Researcher: The binder covers a greasy stretch of the target's first helix and a neighbouring patch of leucines, with lysines and arginines around the rim. The target is a J domain-containing protein from Sphingomonadaceae, possibly just one domain of it, and the binder is a 94-residue minibinder.

The target sequence is MIKLIFFGALLYALYYYGKRYIAVPGTMGKSEAAKLLGLSSDASSYAVIDAHRRLITKVHPDAGGSVELASRINQARDVMLRP

The starting design is SNEAAKAFTKLAEQLEALKGKSPKEVAEAVRKIYDGIPPSLPDARGIFTELAKGTEAIAAEVEAGKEDEEDAIEMIDDPLNLVIYVLEQMAANN

This is the structural model for those sequences.
């Protein structure tokens, strides 16, 4: 209960107050991607996939997250997996 | 503006320093940071309102013995990373 309320309320606040700032198209550096996923820059592909799965389920629009934030989390995965 | 961007960057740095700390330390620090955010930055105040409420609620659960402290630290980590990211975007795109 408390976890759901916290994540839901916070994700809604990030959507409401943050969306115009994260809707701006832009490149993402590897350091930025690692920080978003909570990983070191040299994290393994397995760690990247696991962190992305964990985050994307929390920020899913059905959970109160934004399409913009979910897009950035997907981008972070792609940046971290880039050869 | 430049002043708003500096404020958002400082807020992100303050949250980075809290990663891995106890839920009580995080809640107390977040509340103190929130109290210092000027009304001229309503977007940051709105985000920190919910961050403060949520971290305080988790810290209270740990103190009551209803939540394991190590699980709570892990639970707070993703929220912190998300808020840090959004603050950095606010700094870059204000």

Modeller: Every structure and every effect on binding here is computed, not measured. The binder docks mainly through its third and fourth helices. Each variant is compared with the working design, the best so far.

Researcher: Take glutamate 50 to tyrosine with valine 83 to lysine. Glu50, in the binder's third helix, lies against target Ala9, Leu10 and Ala13, while Val83, in the fourth, meets Leu10 and Leu14.

Modeller: The predicted loss is large, and the binder has no reliable placement. Burying a lysine among leucines is probably costly, though the bulky tyrosine could also contribute.

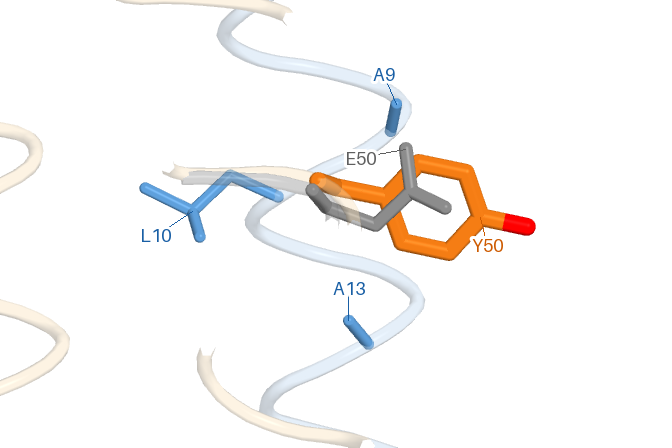
Glutamate 50 to tyrosine, overlaid on the earlier pose near target Ala9, Leu10 and Ala13, with the old side chain gray, the new one orange and target residues blue. Only one of the repeated predictions is pictured each time, with dashes for its possible hydrogen bonds; only those that persist from model to model count as bonds in the text.

Researcher: What about methionine 75 to phenylalanine with glutamine 89 to glutamate? Both sit in the fourth helix. Met75 touches target Lys3 and Phe7; Gln89 rests on Tyr21 and Ile22 and hydrogen-bonds to Glu32.

Modeller: That gives a predicted loss. Phe75 adds contact with target Phe6, and Glu89 pairs with Arg72 but also sits near the negative Glu32. Trading a hydrogen bond for repulsion may outweigh the additions, although the swaps cannot be separated.

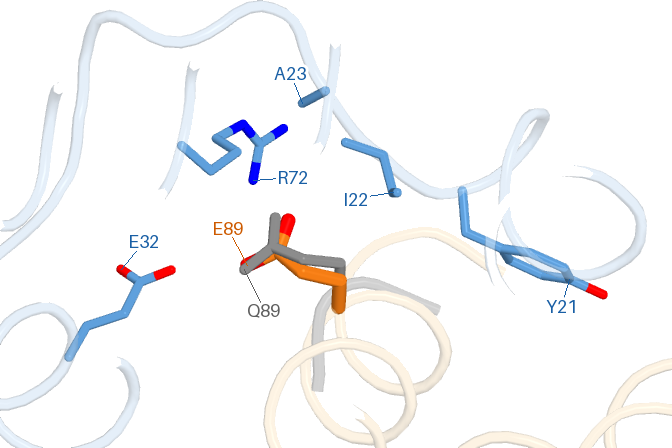
Glutamine 89 to glutamate, with target Tyr21, Ile22, Glu32 and Arg72.

Researcher: And aspartate 43 to valine with asparagine 81 to aspartate? Asp43, in the third helix, touches target Tyr17, forms a salt bridge with Arg20 and hydrogen-bonds to Tyr21. Asn81, in the fourth, only grazes Lys35, Leu36 and Gly38.

Modeller: A large predicted loss follows, with no dependable model of the complex. Valine can make neither of Asp43's polar bonds, a plausible cause, but the new charge at 81 may matter too.

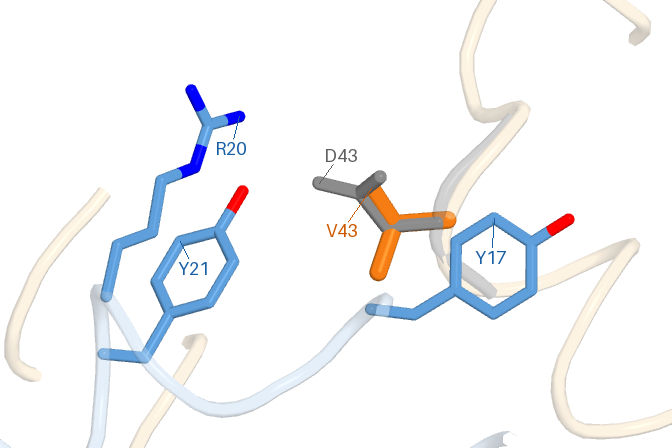
Aspartate 43 to valine, overlaid on the earlier pose beside target Tyr17, Arg20 and Tyr21.

Researcher: How does glutamate 88 to glutamine fare? Glu88, in the fourth helix, forms a salt bridge with target Lys35.

Modeller: It brings a predicted loss. Gln88 keeps no lasting contact with the target. Since the two side chains are similar in shape, the charge is probably what counts.

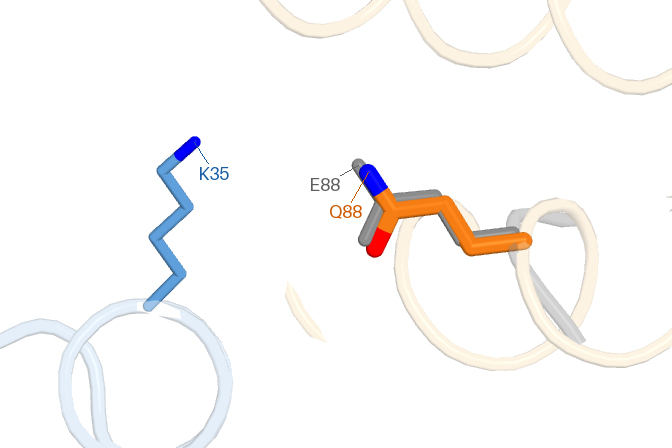
Glutamate 88 to glutamine, near target Lys35.

Researcher: Consider glutamate 67 to leucine with tyrosine 85 to lysine. Glu67, in a binder loop, brushes target Lys3. Tyr85, in the fourth helix, nestles among Met28, Glu32, Leu36, Leu69 and Arg72.

Modeller: The predicted loss is severe, leaving the binding position uncertain. Lysine probably cannot replace a broad ring in that pocket, and it brings positive charge toward Arg72. The loop swap's share is unknown.

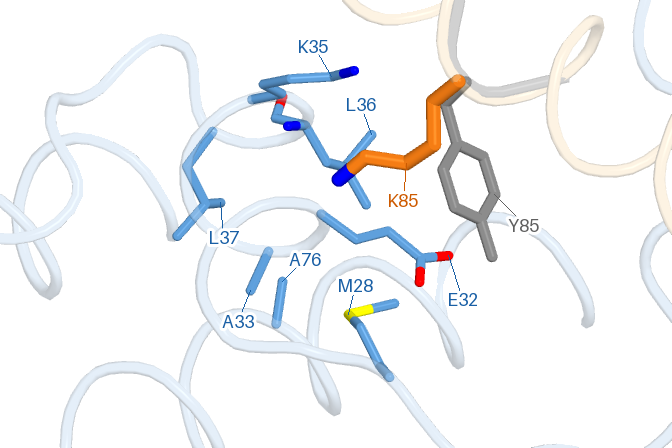
Tyrosine 85 to lysine, overlaid on the earlier pose among target Met28, Glu32, Lys35 and Leu36.

Researcher: What does glutamate 16 to lysine do? Glu16, in the binder's first helix, also forms a salt bridge with target Lys35.

Modeller: The result is a predicted loss. Lys16 puts a positive charge beside Lys35, and binder Glu88 loses its own bridge to that residue. Repulsion seems to unsettle the neighbouring pair as well.

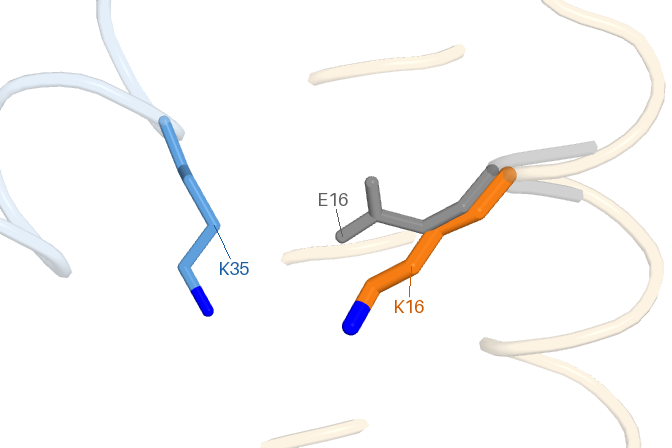
Glutamate 16 to lysine, beside target Lys35.

Researcher: Now take isoleucine 58 to leucine with aspartate 78 to tyrosine. Ile58, in the third helix, contacts target Phe6. Asp78, in the fourth, bridges to Arg54 and Lys58 and touches Leu55.

Modeller: This is a heavy predicted loss, with no trustworthy docking. Replacing a small acid between positive residues with a neutral ring looks more disruptive than reshaping a hydrophobic side chain, but neither swap is isolated.

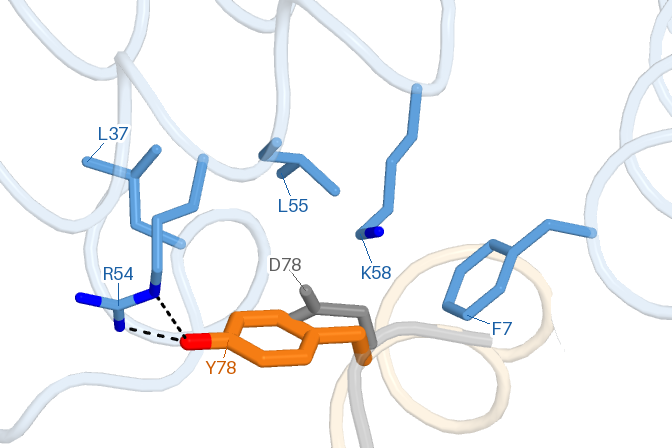
Aspartate 78 to tyrosine, with target Phe7, Arg54, Leu55 and Lys58.

Researcher: And glutamate 16 to tryptophan, again at the binder position that pairs with target Lys35?

Modeller: It yields a predicted gain, so Trp16 enters the working design. The ring lies against Lys35. Lysine's long hydrocarbon stem and charged tip can both suit an aromatic face, which may more than repay the lost salt bridge without the repulsion Lys16 brings.

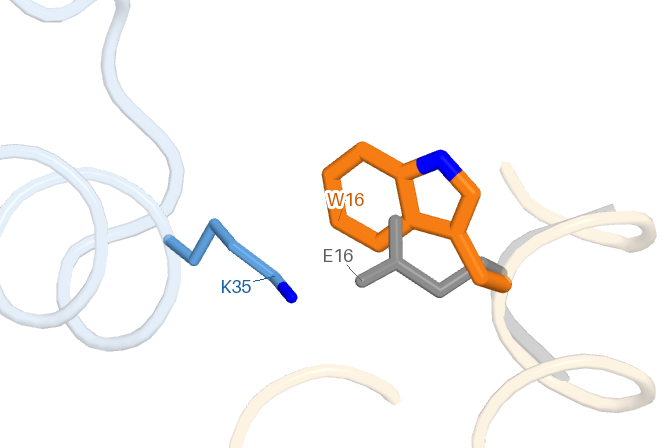
Glutamate 16 to tryptophan, beside target Lys35.

Researcher: What about glutamate 50 to threonine? Glu50 lies across target Ala9, Leu10 and Ala13.

Modeller: A loss is predicted. Thr50 touches the same residues, but binder Leu51 slips off target Leu10 and Leu82 off Val59, while Val86 picks up Ile22. A side chain that branches near the backbone suits helices less well and may shift the packing.

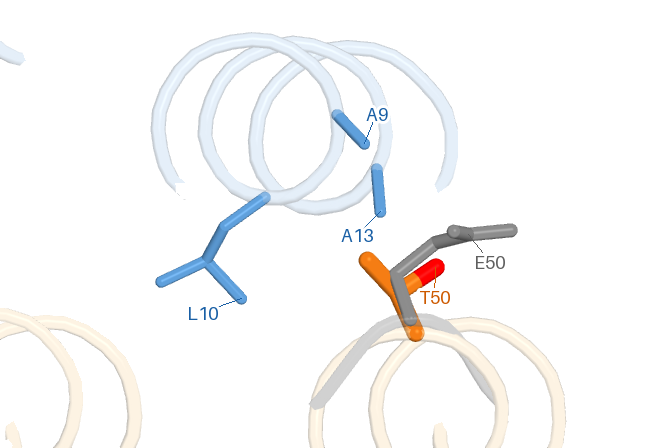
Glutamate 50 to threonine, with target Ala9, Leu10 and Ala13.

Researcher: How about asparagine 93 to valine? Asn93, at the end of the fourth helix, touches target Tyr21 and hydrogen-bonds to its backbone.

Modeller: That comes out as a predicted loss. Val93 still touches Tyr21, but the hydrogen bond disappears, and hydrophobic contact apparently does not compensate.

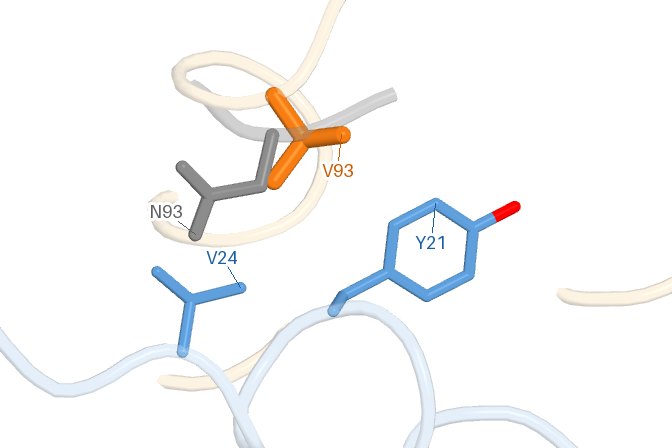
Asparagine 93 to valine, near target Tyr21 and Val24.

Researcher: Take valine 86 to phenylalanine. Val86, in the fourth helix, rests on target Leu14.

Modeller: The swap carries a predicted loss. Phe86 keeps Leu14 and reaches Gly18, Ile22 and Leu69, yet binder Leu82 leaves target Leu55 and Val59, and Leu51 leaves Leu10. The ring may wedge the surfaces apart, improving its own contacts at its neighbours' expense.

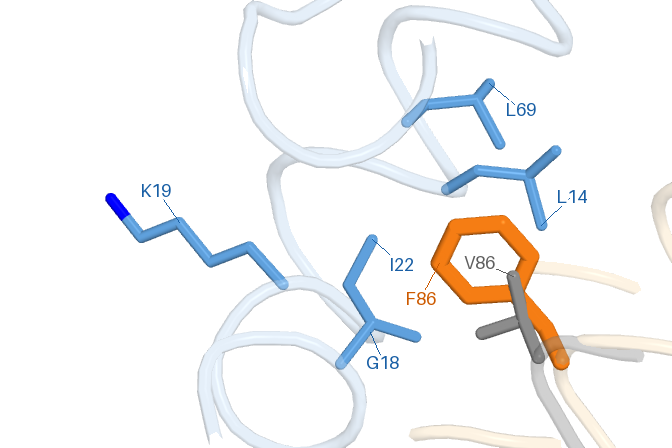
Valine 86 to phenylalanine, among target Leu14, Gly18, Ile22 and Leu69.

Researcher: What happens with glutamate 50 to arginine, over target Ala9, Leu10 and Ala13?

Modeller: There is a predicted loss. Arg50 touches the same residues as Glu50, so the contacts do not explain it.

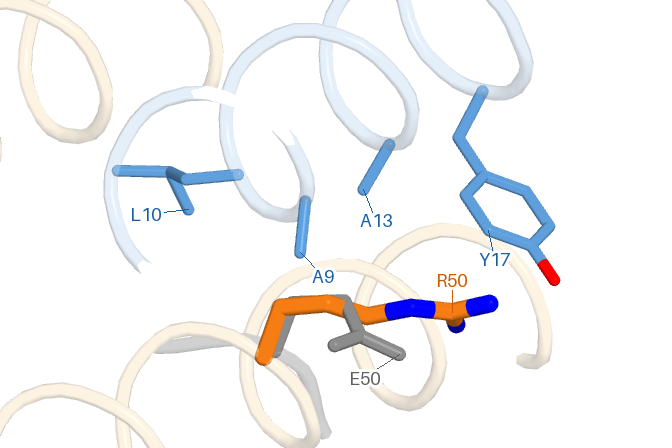
Glutamate 50 to arginine, with target Ala9, Leu10, Ala13 and Tyr17.

Researcher: Consider methionine 75 to glutamate with valine 86 to alanine. In the working design, Met75 touches target Lys3, and Val86 touches Leu14.

Modeller: Together they give a predicted gain, and both join Trp16 in the working design. Glu75 stays against Lys3 and adds a salt bridge to it. Ala86 only skims Leu14 and Ile22, while binder Tyr85 now reaches Ile22. Charge pairing, reduced crowding or both could be responsible.

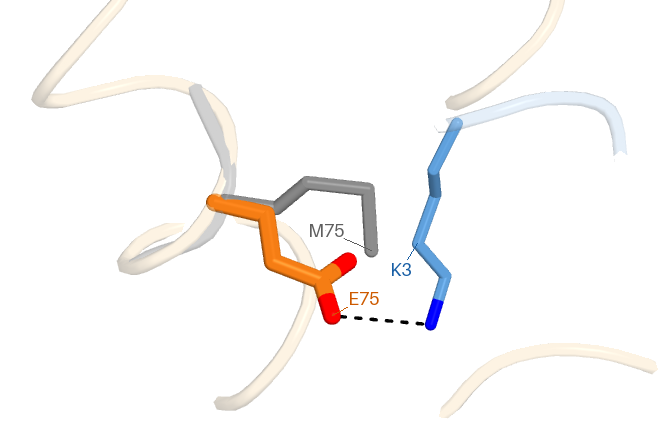
Methionine 75 to glutamate, beside target Lys3.

Researcher: And asparagine 81 to serine? Asn81 makes only glancing contact with target Lys35, Leu36 and Gly38.

Modeller: The predicted loss is large. Ser81 remains marginal, also brushing Leu37, and binder Trp16 picks up Gly38. However, binder Leu82 loses target Leu69, Tyr85 loses Met28 and Asn93 loses Val24. Asn81 may help seat the fourth helix, though its own contacts hardly explain such a drop.

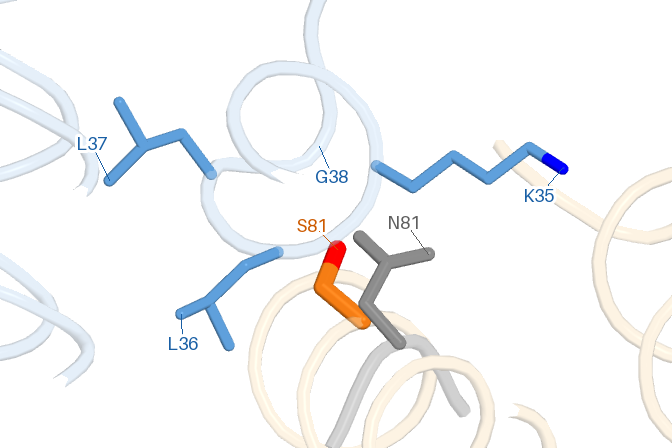
Asparagine 81 to serine, near target Lys35, Leu36, Leu37 and Gly38.

Researcher: What about isoleucine 47 to phenylalanine with proline 79 to methionine? Ile47, in the third helix, meets target Leu14 and Tyr17. Pro79, in the fourth, sits against Phe6, Phe7 and Leu10.

Modeller: The pair produces a large predicted loss. Both new side chains keep the old partners, and Phe47 adds Ala13. Around target Phe6, though, binder Leu51 and Ile58 give way to Lys53 and Ala57. Extra bulk from either swap may displace the target helix.

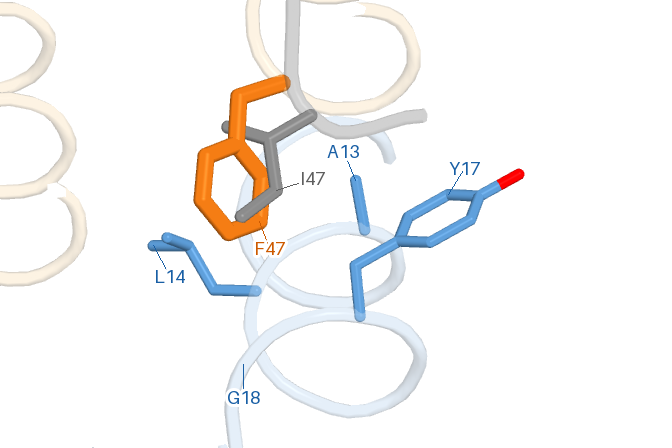
Isoleucine 47 to phenylalanine, with target Ala13, Leu14, Tyr17 and Gly18.

Researcher: How does glutamate 50 to lysine fare? Glu50 still rests on target Ala9, Leu10 and Ala13.

Modeller: It shows a predicted loss, with those contacts unchanged. Threonine, arginine and lysine all remove a negative charge, which might matter against a target rich in basic residues, but no direct charge partner accounts for it.

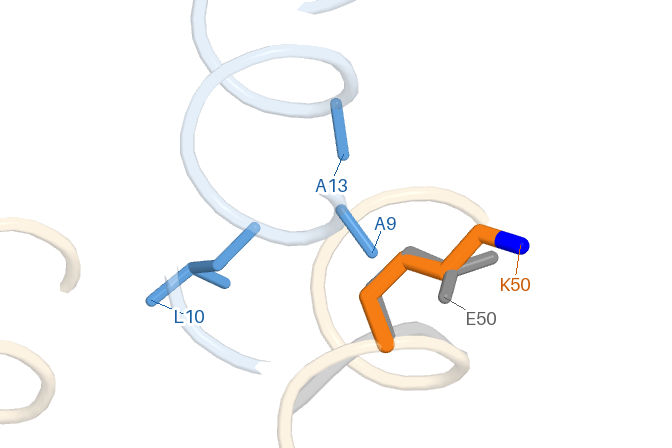
Glutamate 50 to lysine, with target Ala9, Leu10 and Ala13.

Researcher: Take aspartate 43 to valine with proline 79 to alanine. Asp43 touches target Tyr17 and Tyr21 and makes polar bonds to Arg20 and Tyr21. Pro79 contacts Phe6, Phe7 and Leu10.

Modeller: A large loss is predicted. Val43 keeps only Tyr17, and Ala79 no longer reaches Leu10. Both variants containing Val43 fare badly, as do both that replace Pro79, which suggests these positions matter, although neither is changed alone.

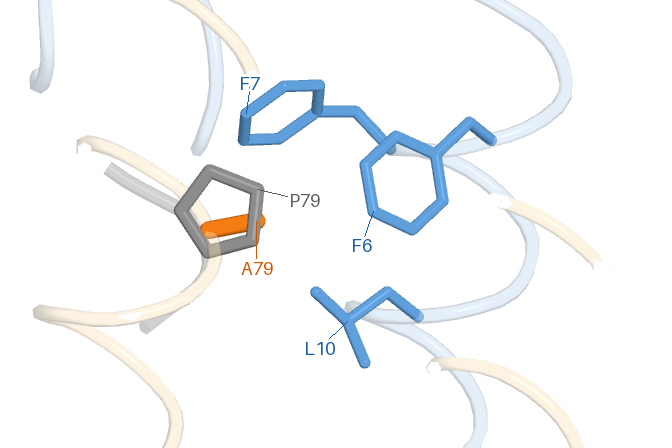
Proline 79 to alanine, with target Phe6, Phe7 and Leu10.

Researcher: Which design comes out best overall?

Modeller: The working design with glutamate 16 to tryptophan, methionine 75 to glutamate and valine 86 to alanine. It has a predicted gain over the start and a confidently modelled interface.

Its sequence is SNEAAKAFTKLAEQLWALKGKSPKEVAEAVRKIYDGIPPSLPDARGIFTELAKGTEAIAAEVEAGKEDEEDAIEEIDDPLNLVIYALEQMAANN

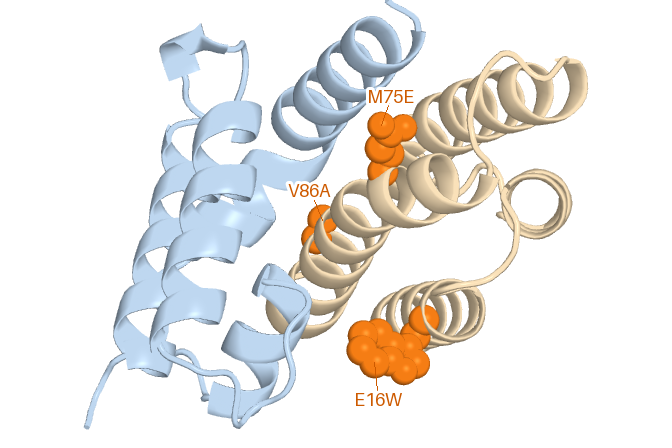
The final complex, with the target pale blue, the binder pale orange and side chains that differ from the start as orange spheres.

Researcher: So what does this target want from a binder?

Modeller: The predictions favor a snug hydrophobic centre. Binder Ile47, Leu51, Ile58, Pro79 and Val83 cover the target's first helix, Leu82 meets Leu55, Val59 and Leu69, and the Tyr85 ring fills the pocket by Met28 and Leu36. Position 86 appears to suit a small side chain.

Around that centre, they favor acids facing the target's positive residues: Asp43 at Arg20, Glu75 at Lys3, Asp78 at Arg54 and Lys58, and Glu88 at Lys35, where Trp16 adds an aromatic face. They also favor hydrogen-bonding amides at 89 and 93, and keeping Glu50 and Asn81, whose roles are less clear. The evidence is firmest at 16, 50, 81, 88 and 93, and against bulk at 86, where single swaps isolate the effect.

The changes to avoid, on these predictions, are like charges beside target Lys35 or Glu32, lysines in the hydrophobic centre, and larger side chains that push their neighbours off the target.